The binder, a nanobody, covered a mostly helical patch on an antibiotic biosynthesis monooxygenase from Marinobacter, where small residues and aromatic rings lay among acidic side chains.

Target sequence: MIAREWKCRVPEAHSAGFTGYLYETGIKDSSATPGFLGAQIFRRSLPAKIELTLITYWDKLESIKAFAGNDISRARLYPEDEVYELEPDLSVQHYEVIEHQFSAEQRG

Starting nanobody: QVQLVESGGGLVQAGGSLRLSCAASGFTSRTPNSYWYRQAPGKEREWVAAIGRIFGIIEYADSVKGRFTISRDNAKNTVYLQMNSLKPEDTAVYYCYVILGKKYWGQGTQVTVSA

This is the structural model for those sequences.
Amino acid sequence: MIAREWKCRVPEAHSAGFTGYLYETGIKDSSATPGFLGAQIFRRSLPAKIELTLITYWDKLESIKAFAGNDISRARLYPEDEVYELEPDLSVQHYEVIEHQFSAEQRG
Amino acid sequence: QVQLVESGGGLVQAGGSLRLSCAASGFTSRTPNSYWYRQAPGKEREWVAAIGRIFGIIEYADSVKGRFTISRDNAKNTVYLQMNSLKPEDTAVYYCYVILGKKYWGQGTQVTVSA
């Protein structure tokens, strides 16, 4: 299992709206791609900004190419990003998932 | 044609409450990302509160946290701002603002808080 990590920042005012936009674009497009296993959005506060991290989970690296193209290290950006004053990372990191543990009663 | 109409402004004494409404028309099938901004005389427009369209995530500016509550009635295409424990510093024109593909501003409603 492979984790794909992308980070970005938005003004506090745009955090709620951009989180929804990220779901409608990055998550929906990833979830429609064969080999997609799941996603998480992380949030933390920075001075005057909110940092968002999108983690997508994949069965193998080759599956990510159908979503991100041949250079999977590049972020896939979307047309309305500027409306939210997005500060995106332009590159993404990939990790082999060695172990994960979640309680059966916890989702999310 | 998207139109935003704010209402509920007025004069209130410090410690009082007001409820602002923003009625939206011209949206076809989706609620927009919705925001309240305000502008005091001689100052720049500042963000107050936001509610996201997809997950309903709510954010507040630090200056209003615990006193103001944003909410939404999707059936009426209306966003509300409940303002409690009002201070003279809250005196401003309050603007409804939405994002759905494009940015849309209302005309504003005056809130005046007397000492």

All structures and outcomes here were computer predictions, and none was measured at the bench. Residues were numbered sequentially along each chain, without an antibody numbering scheme. Each candidate was made from the current lead, initially the starting nanobody, and compared with it.

## Candidate 1: position 103

The first replacement was K to Y at position 103, where the CDR3 lysine rested against target V83. The variant's predicted grip was no tighter or looser than before, and the lead stayed. Tyrosine also lay against V83, and the backbone of binder G101 gained a hydrogen bond to target E80. A ring apparently served no better than lysine's hydrocarbon stem.

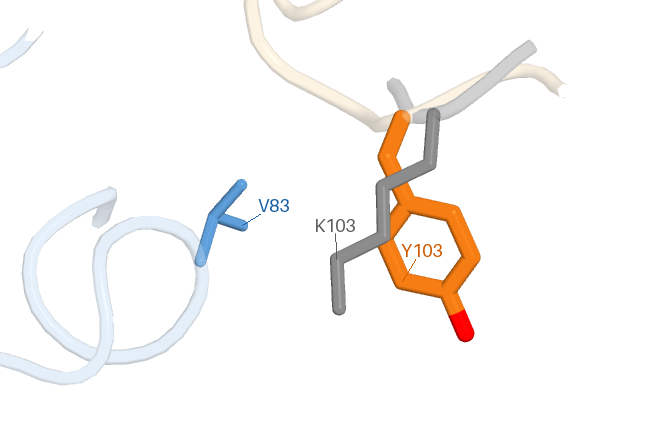
K to Y at position 103 beside target V83, with the old side chain gray, the new one orange and target residues blue. Here and below, any dashes link polar atoms that lie close in one sampled model; the discussion ignores those that don't recur across predictions.

## Candidate 2: positions 99 and 101

Two CDR3 replacements came together, I to A at position 99 and G to A at position 101. The isoleucine leaned on target V83, while the glycine grazed E80 and V83. Per the model, the pair probably lowered affinity, and it was dropped. The binder could not be placed reliably. Lost nonpolar contact or a stiffer loop could have been responsible.

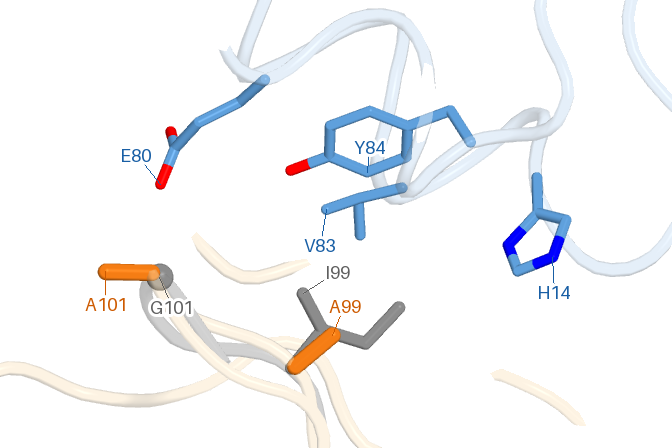
I to A at position 99 and G to A at position 101, with target H14, E80, V83 and Y84.

## Candidate 3: position 101

The glycine that skimmed target E80 and V83 was changed alone, G to R at position 101. Calculations indicated that this was neutral toward complex formation, so it was not kept. Arginine formed a salt bridge with E80, but binder R30 lost its bridge to target E24. The gain and loss may have cancelled.

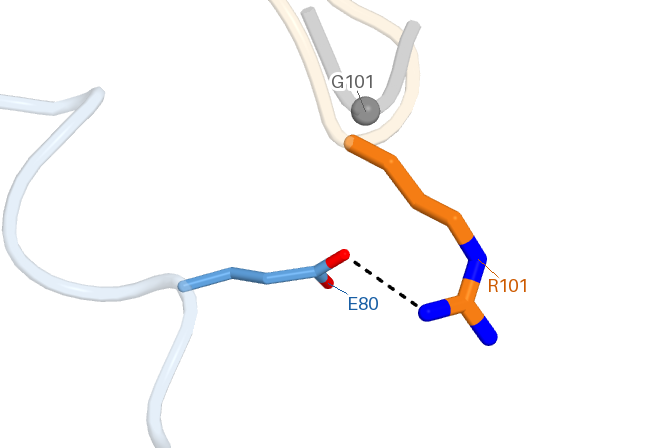
G to R at position 101, with target E80.

## Candidate 4: position 55

F to L at position 55 replaced a CDR2 ring that lay across target T19, G20 and Y23. Against the current lead, the variant lost on predicted affinity and was set aside. No dependable binding geometry emerged. Leucine is also hydrophobic, so the ring's broad, flat shape probably mattered.

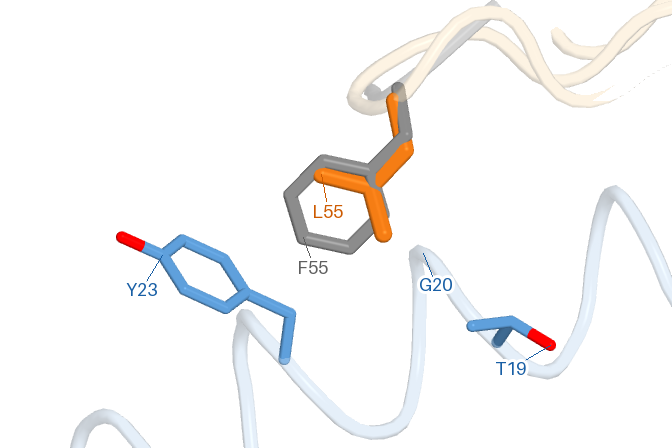
F to L at position 55, with target T19, G20 and Y23.

## Candidate 5: positions 52 and 59

In CDR2, G to F at position 52 accompanied E to D at position 59. The glycine brushed target A16 and G17, and the glutamate touched S15 and formed a salt bridge with R43. With both in place, the target was predicted to be engaged far worse, and the lead stood. The placement became uncertain. Phenylalanine may have crowded the helix, or the shorter aspartate may have fallen short of R43.

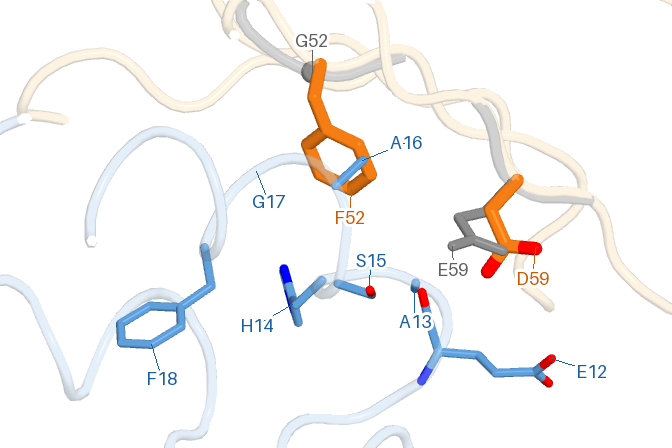
G to F at position 52 and E to D at position 59, laid onto the earlier design's pose beside target E12 through F18.

## Candidate 6: positions 33 and 52

N to T at position 33 was combined with G to A at position 52. The CDR1 asparagine touched target G17 and hydrogen-bonded to Y84, while the glycine lay just within reach of A16 and G17. The modelled grip was looser than before, and neither replacement was kept. With no reliable complex to inspect, a broken hydrogen bond and crowding by the added methyl both remained possible.

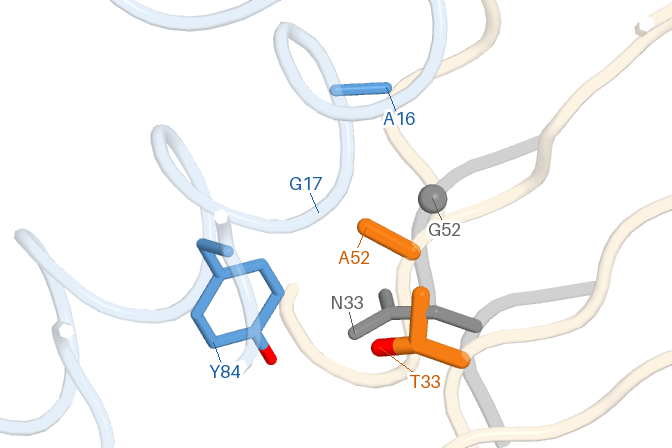
N to T at position 33 and G to A at position 52, with target A16, G17 and Y84.

## Candidate 7: position 35

Y to G at position 35 removed a CDR1 side chain that touched and hydrogen-bonded to target H14. Per the model, this probably did not alter affinity, and the lead was retained. Glycine made no lasting contact, and the bridge from binder R30 to target E24 disappeared. New hydrogen bonds, from binder K103 to target H14 and binder N33 to the target's G17 backbone, may have compensated.

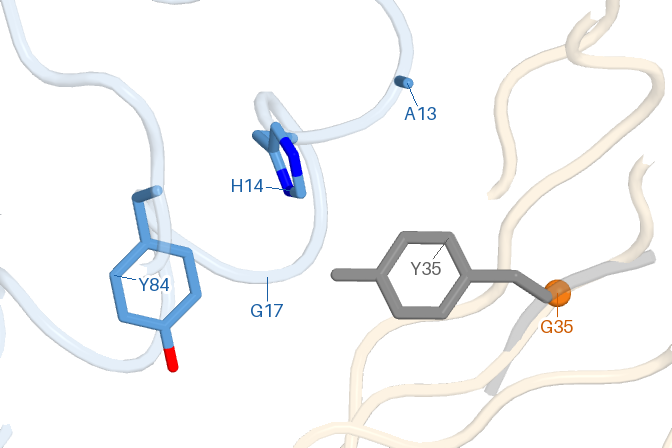
Y to G at position 35, with target A13, H14, G17 and Y84.

## Candidate 8: positions 58 and 103

This candidate joined I to A at position 58 with K to E at position 103. The CDR2 isoleucine had no persistent target contact, and the lysine lay against target V83. Calculations indicated that the pair strongly disfavored complex formation, and it was discarded. The binding mode was unresolved. The acidic target may have repelled the glutamate, though losing isoleucine could also have unsettled CDR2.

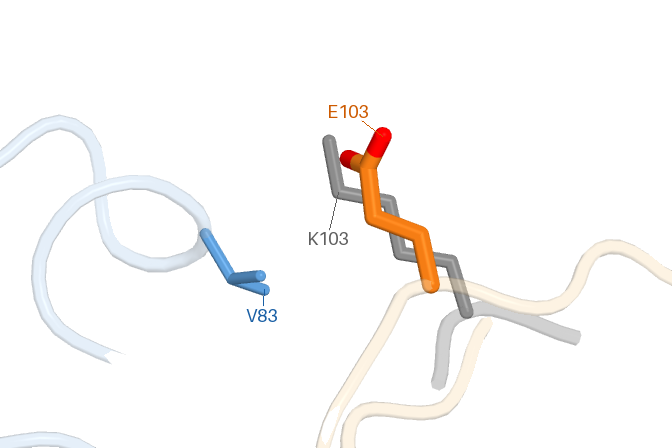
K to E at position 103, with target V83.

## Candidate 9: positions 52 and 55

G to V at position 52, at the fringe of target A16 and G17, came with F to L at position 55, whose ring covered T19, G20 and Y23. The variant lost heavily to the current lead on predicted affinity and went no further. No trustworthy arrangement was found. Because leucine alone had cost less, valine seemed to add harm, probably through lack of room beside the helix.

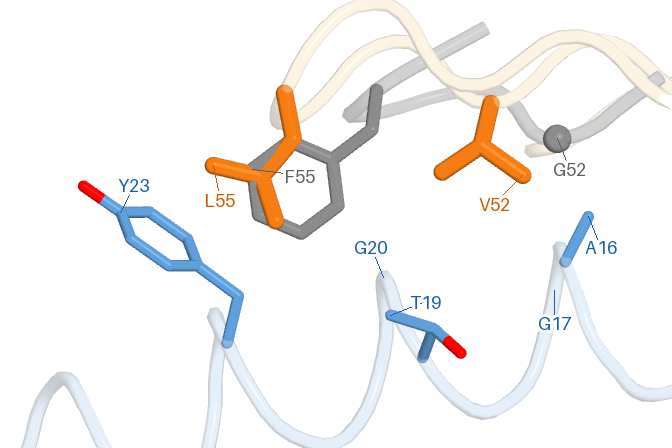
G to V at position 52 and F to L at position 55, with target A16, G17, T19, G20 and Y23.

## Candidate 10: position 53

R to G at position 53 removed the CDR2 arginine that formed a salt bridge with target E24. With glycine in place, the modelled target was engaged worse than by the current lead, so arginine stayed. The binder's position was left in doubt. Losing the charge pair was the likely cause, perhaps compounded by a floppier loop.

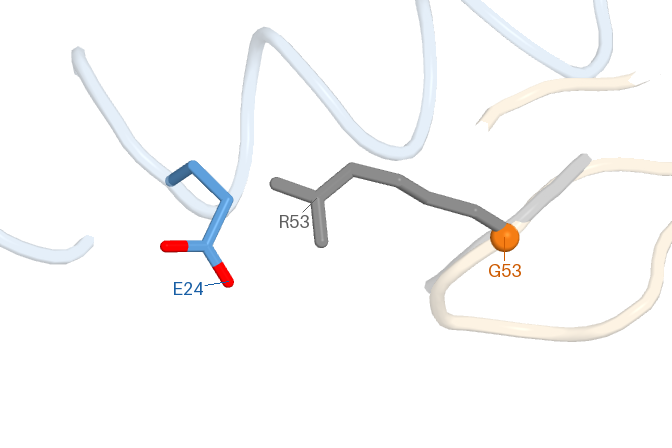
R to G at position 53, with target E24.

## Candidate 11: position 99

I to K at position 99 put a charge where isoleucine had met target V83. The predicted grip was much looser than before, and the replacement was dropped. The model settled on no clear complex. Lysine probably suited this nonpolar contact poorly, since shielding a charge from water is costly.

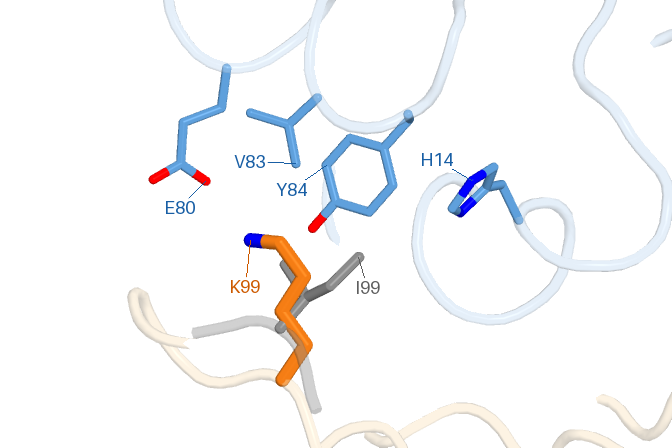
I to K at position 99, with target H14, E80, V83 and Y84.

## Candidate 12: positions 50 and 59

CDR2 received A to I at position 50 and E to Y at position 59. The alanine lightly touched target A13, and the glutamate met S15 and paired with R43. Per the model, the combination probably lowered affinity sharply, and the lead remained. No credible placement resulted. Added bulk at either site, or loss of the salt bridge, could have explained it.

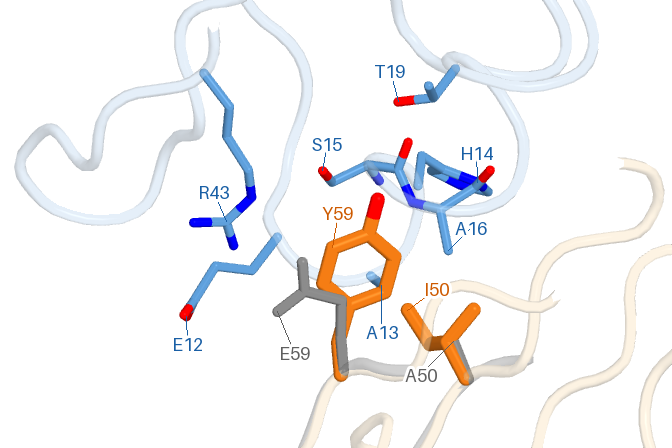
A to I at position 50 and E to Y at position 59, laid onto the earlier design's pose near target A13, S15 and R43.

## Candidate 13: position 33

N to D at position 33 changed the amide that touched target G17 and hydrogen-bonded to Y84. Calculations indicated that this favored complex formation, and the candidate became the current lead. Aspartate kept the same contacts, so these alone did not explain the gain. Its carboxylate may have accepted a stronger hydrogen bond from the tyrosine hydroxyl.

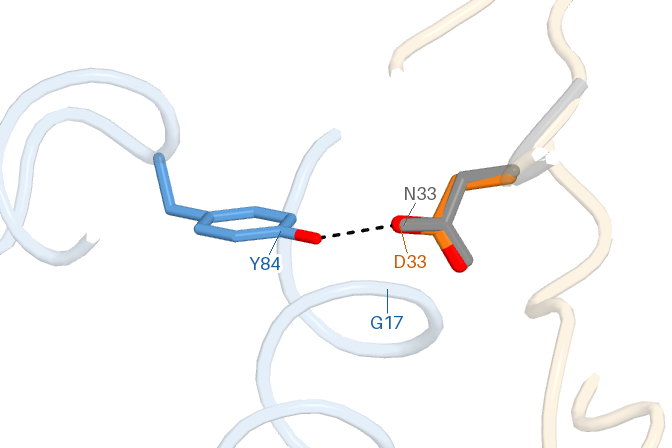
N to D at position 33, with target G17 and Y84.

## Candidate 14: positions 54 and 103

I to V at position 54 was paired with K to S at position 103. The CDR2 isoleucine contacted target G20, Y23 and E24, and the lysine contacted V83. Against the current lead, the variant won on predicted affinity, and both replacements were carried forward. Valine kept G20 and E24 but lost Y23, while serine only grazed V83. Reduced contact offered no obvious explanation, and neither replacement could be credited alone.

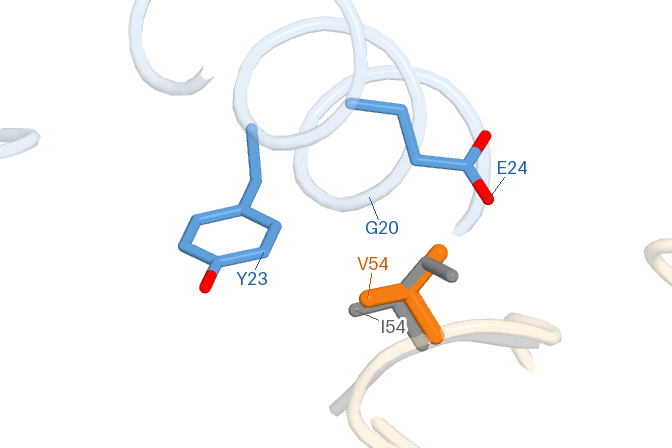
I to V at position 54, with target G20, Y23 and E24.

## Candidate 15: position 35

Y to I at position 35 replaced the tyrosine that touched and hydrogen-bonded to target H14. With isoleucine in place, the target was predicted to be engaged better, making this the current lead. Isoleucine settled against target A13, binder Y97 met H14, and binder E59 and D62 no longer lay close to the like-charged target E12. A compact hydrophobe may have allowed a better seating with less repulsion, a net gain that glycine had not delivered.

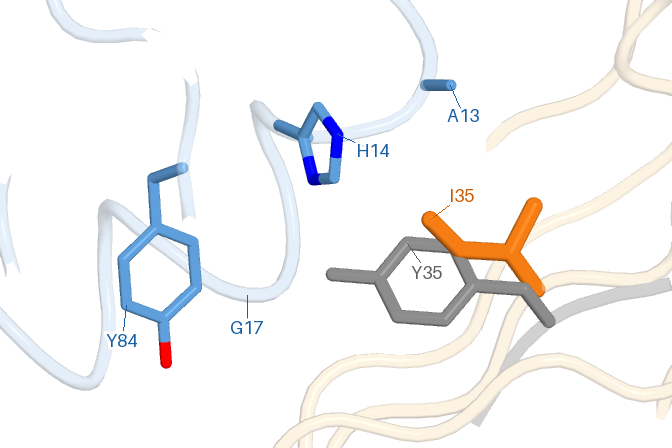
Y to I at position 35, with target A13, H14, G17 and Y84.

## Candidate 16: position 99

I to W at position 99 enlarged a residue that by then touched both target V83 and Y84. The computed grip was far looser than before, so isoleucine stayed. Tryptophan reached E80 and V83 but lost Y84, and binder Y97 parted from target H14. The large ring probably disturbed the surrounding fit.

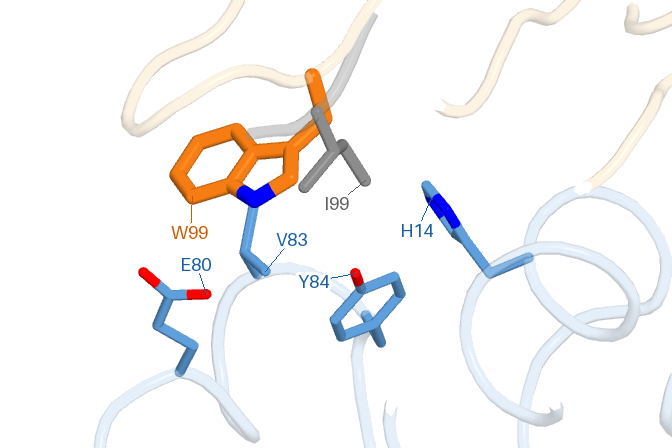
I to W at position 99, with target H14, E80, V83 and Y84.

## Candidate 17: position 30

R to K at position 30 changed a CDR1 arginine that no longer held any consistent target contact. Per the model, this probably left affinity unaltered, and it was not adopted. Lysine found no stable partner either, as might be expected when one positive residue replaces another outside the interface.

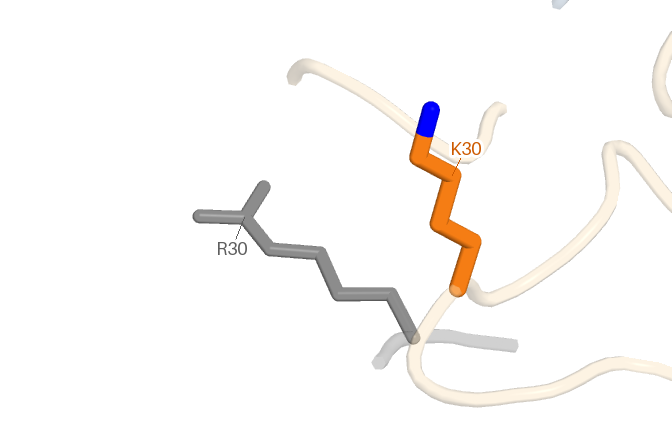
R to K at position 30, with no target residue close enough to be drawn.

## Candidate 18: position 55

F to N at position 55 exchanged the ring over target T19, G20 and Y23 for a small amide. Calculations indicated that this disfavored complex formation, and phenylalanine was retained. Asparagine only brushed Y23, and a new salt bridge from binder R53 to target E80 did not make up the difference. As with leucine, loss of the flat aromatic surface was the likely reason.

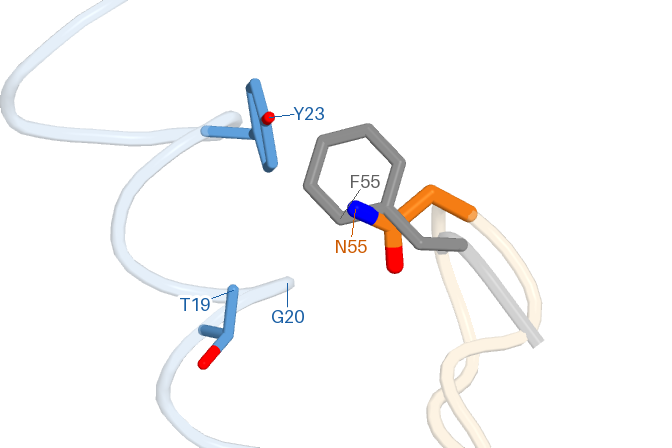
F to N at position 55, with target T19, G20 and Y23.

## The final design and the target's preferences

Candidate 15 was the best overall, with a confidently modelled interface and far better predicted binding than the start. It carried N to D at position 33, Y to I at position 35, I to V at position 54 and K to S at position 103.

Final nanobody: QVQLVESGGGLVQAGGSLRLSCAASGFTSRTPDSIWYRQAPGKEREWVAAIGRVFGIIEYADSVKGRFTISRDNAKNTVYLQMNSLKPEDTAVYYCYVILGKSYWGQGTQVTVSA

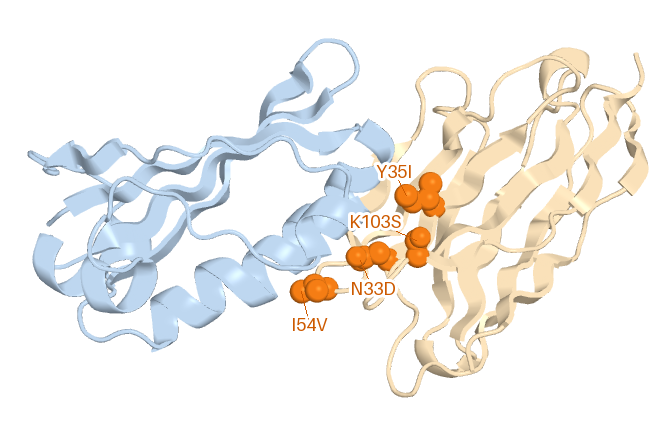
The final complex, with the target pale blue, the binder pale orange and the side chains that differ from the start as orange spheres.

The predictions favored nonpolar side chains of the right shape: phenylalanine at binder position 55 over target T19, G20 and Y23, isoleucine at 99 against V83 and Y84, and isoleucine at 35 against A13. Binder W47, V54, I57 and Y97 completed the cover over the helix, although none was tested alone.

Among polar contacts, they favored aspartate at binder position 33 facing target Y84 and arginine at 53 facing E24. Binder E59 paired with target R43, but was only ever replaced alongside another residue. Binder positions 30 and 101 tolerated the basic residues tried, without benefit.

The predictions argued against shrinking the ring at binder position 55, removing the arginine at 53, or placing lysine or tryptophan at 99. More tentatively, since the evidence came from paired replacements, they favored keeping positions 50 and 52 small and avoiding an acid at 103.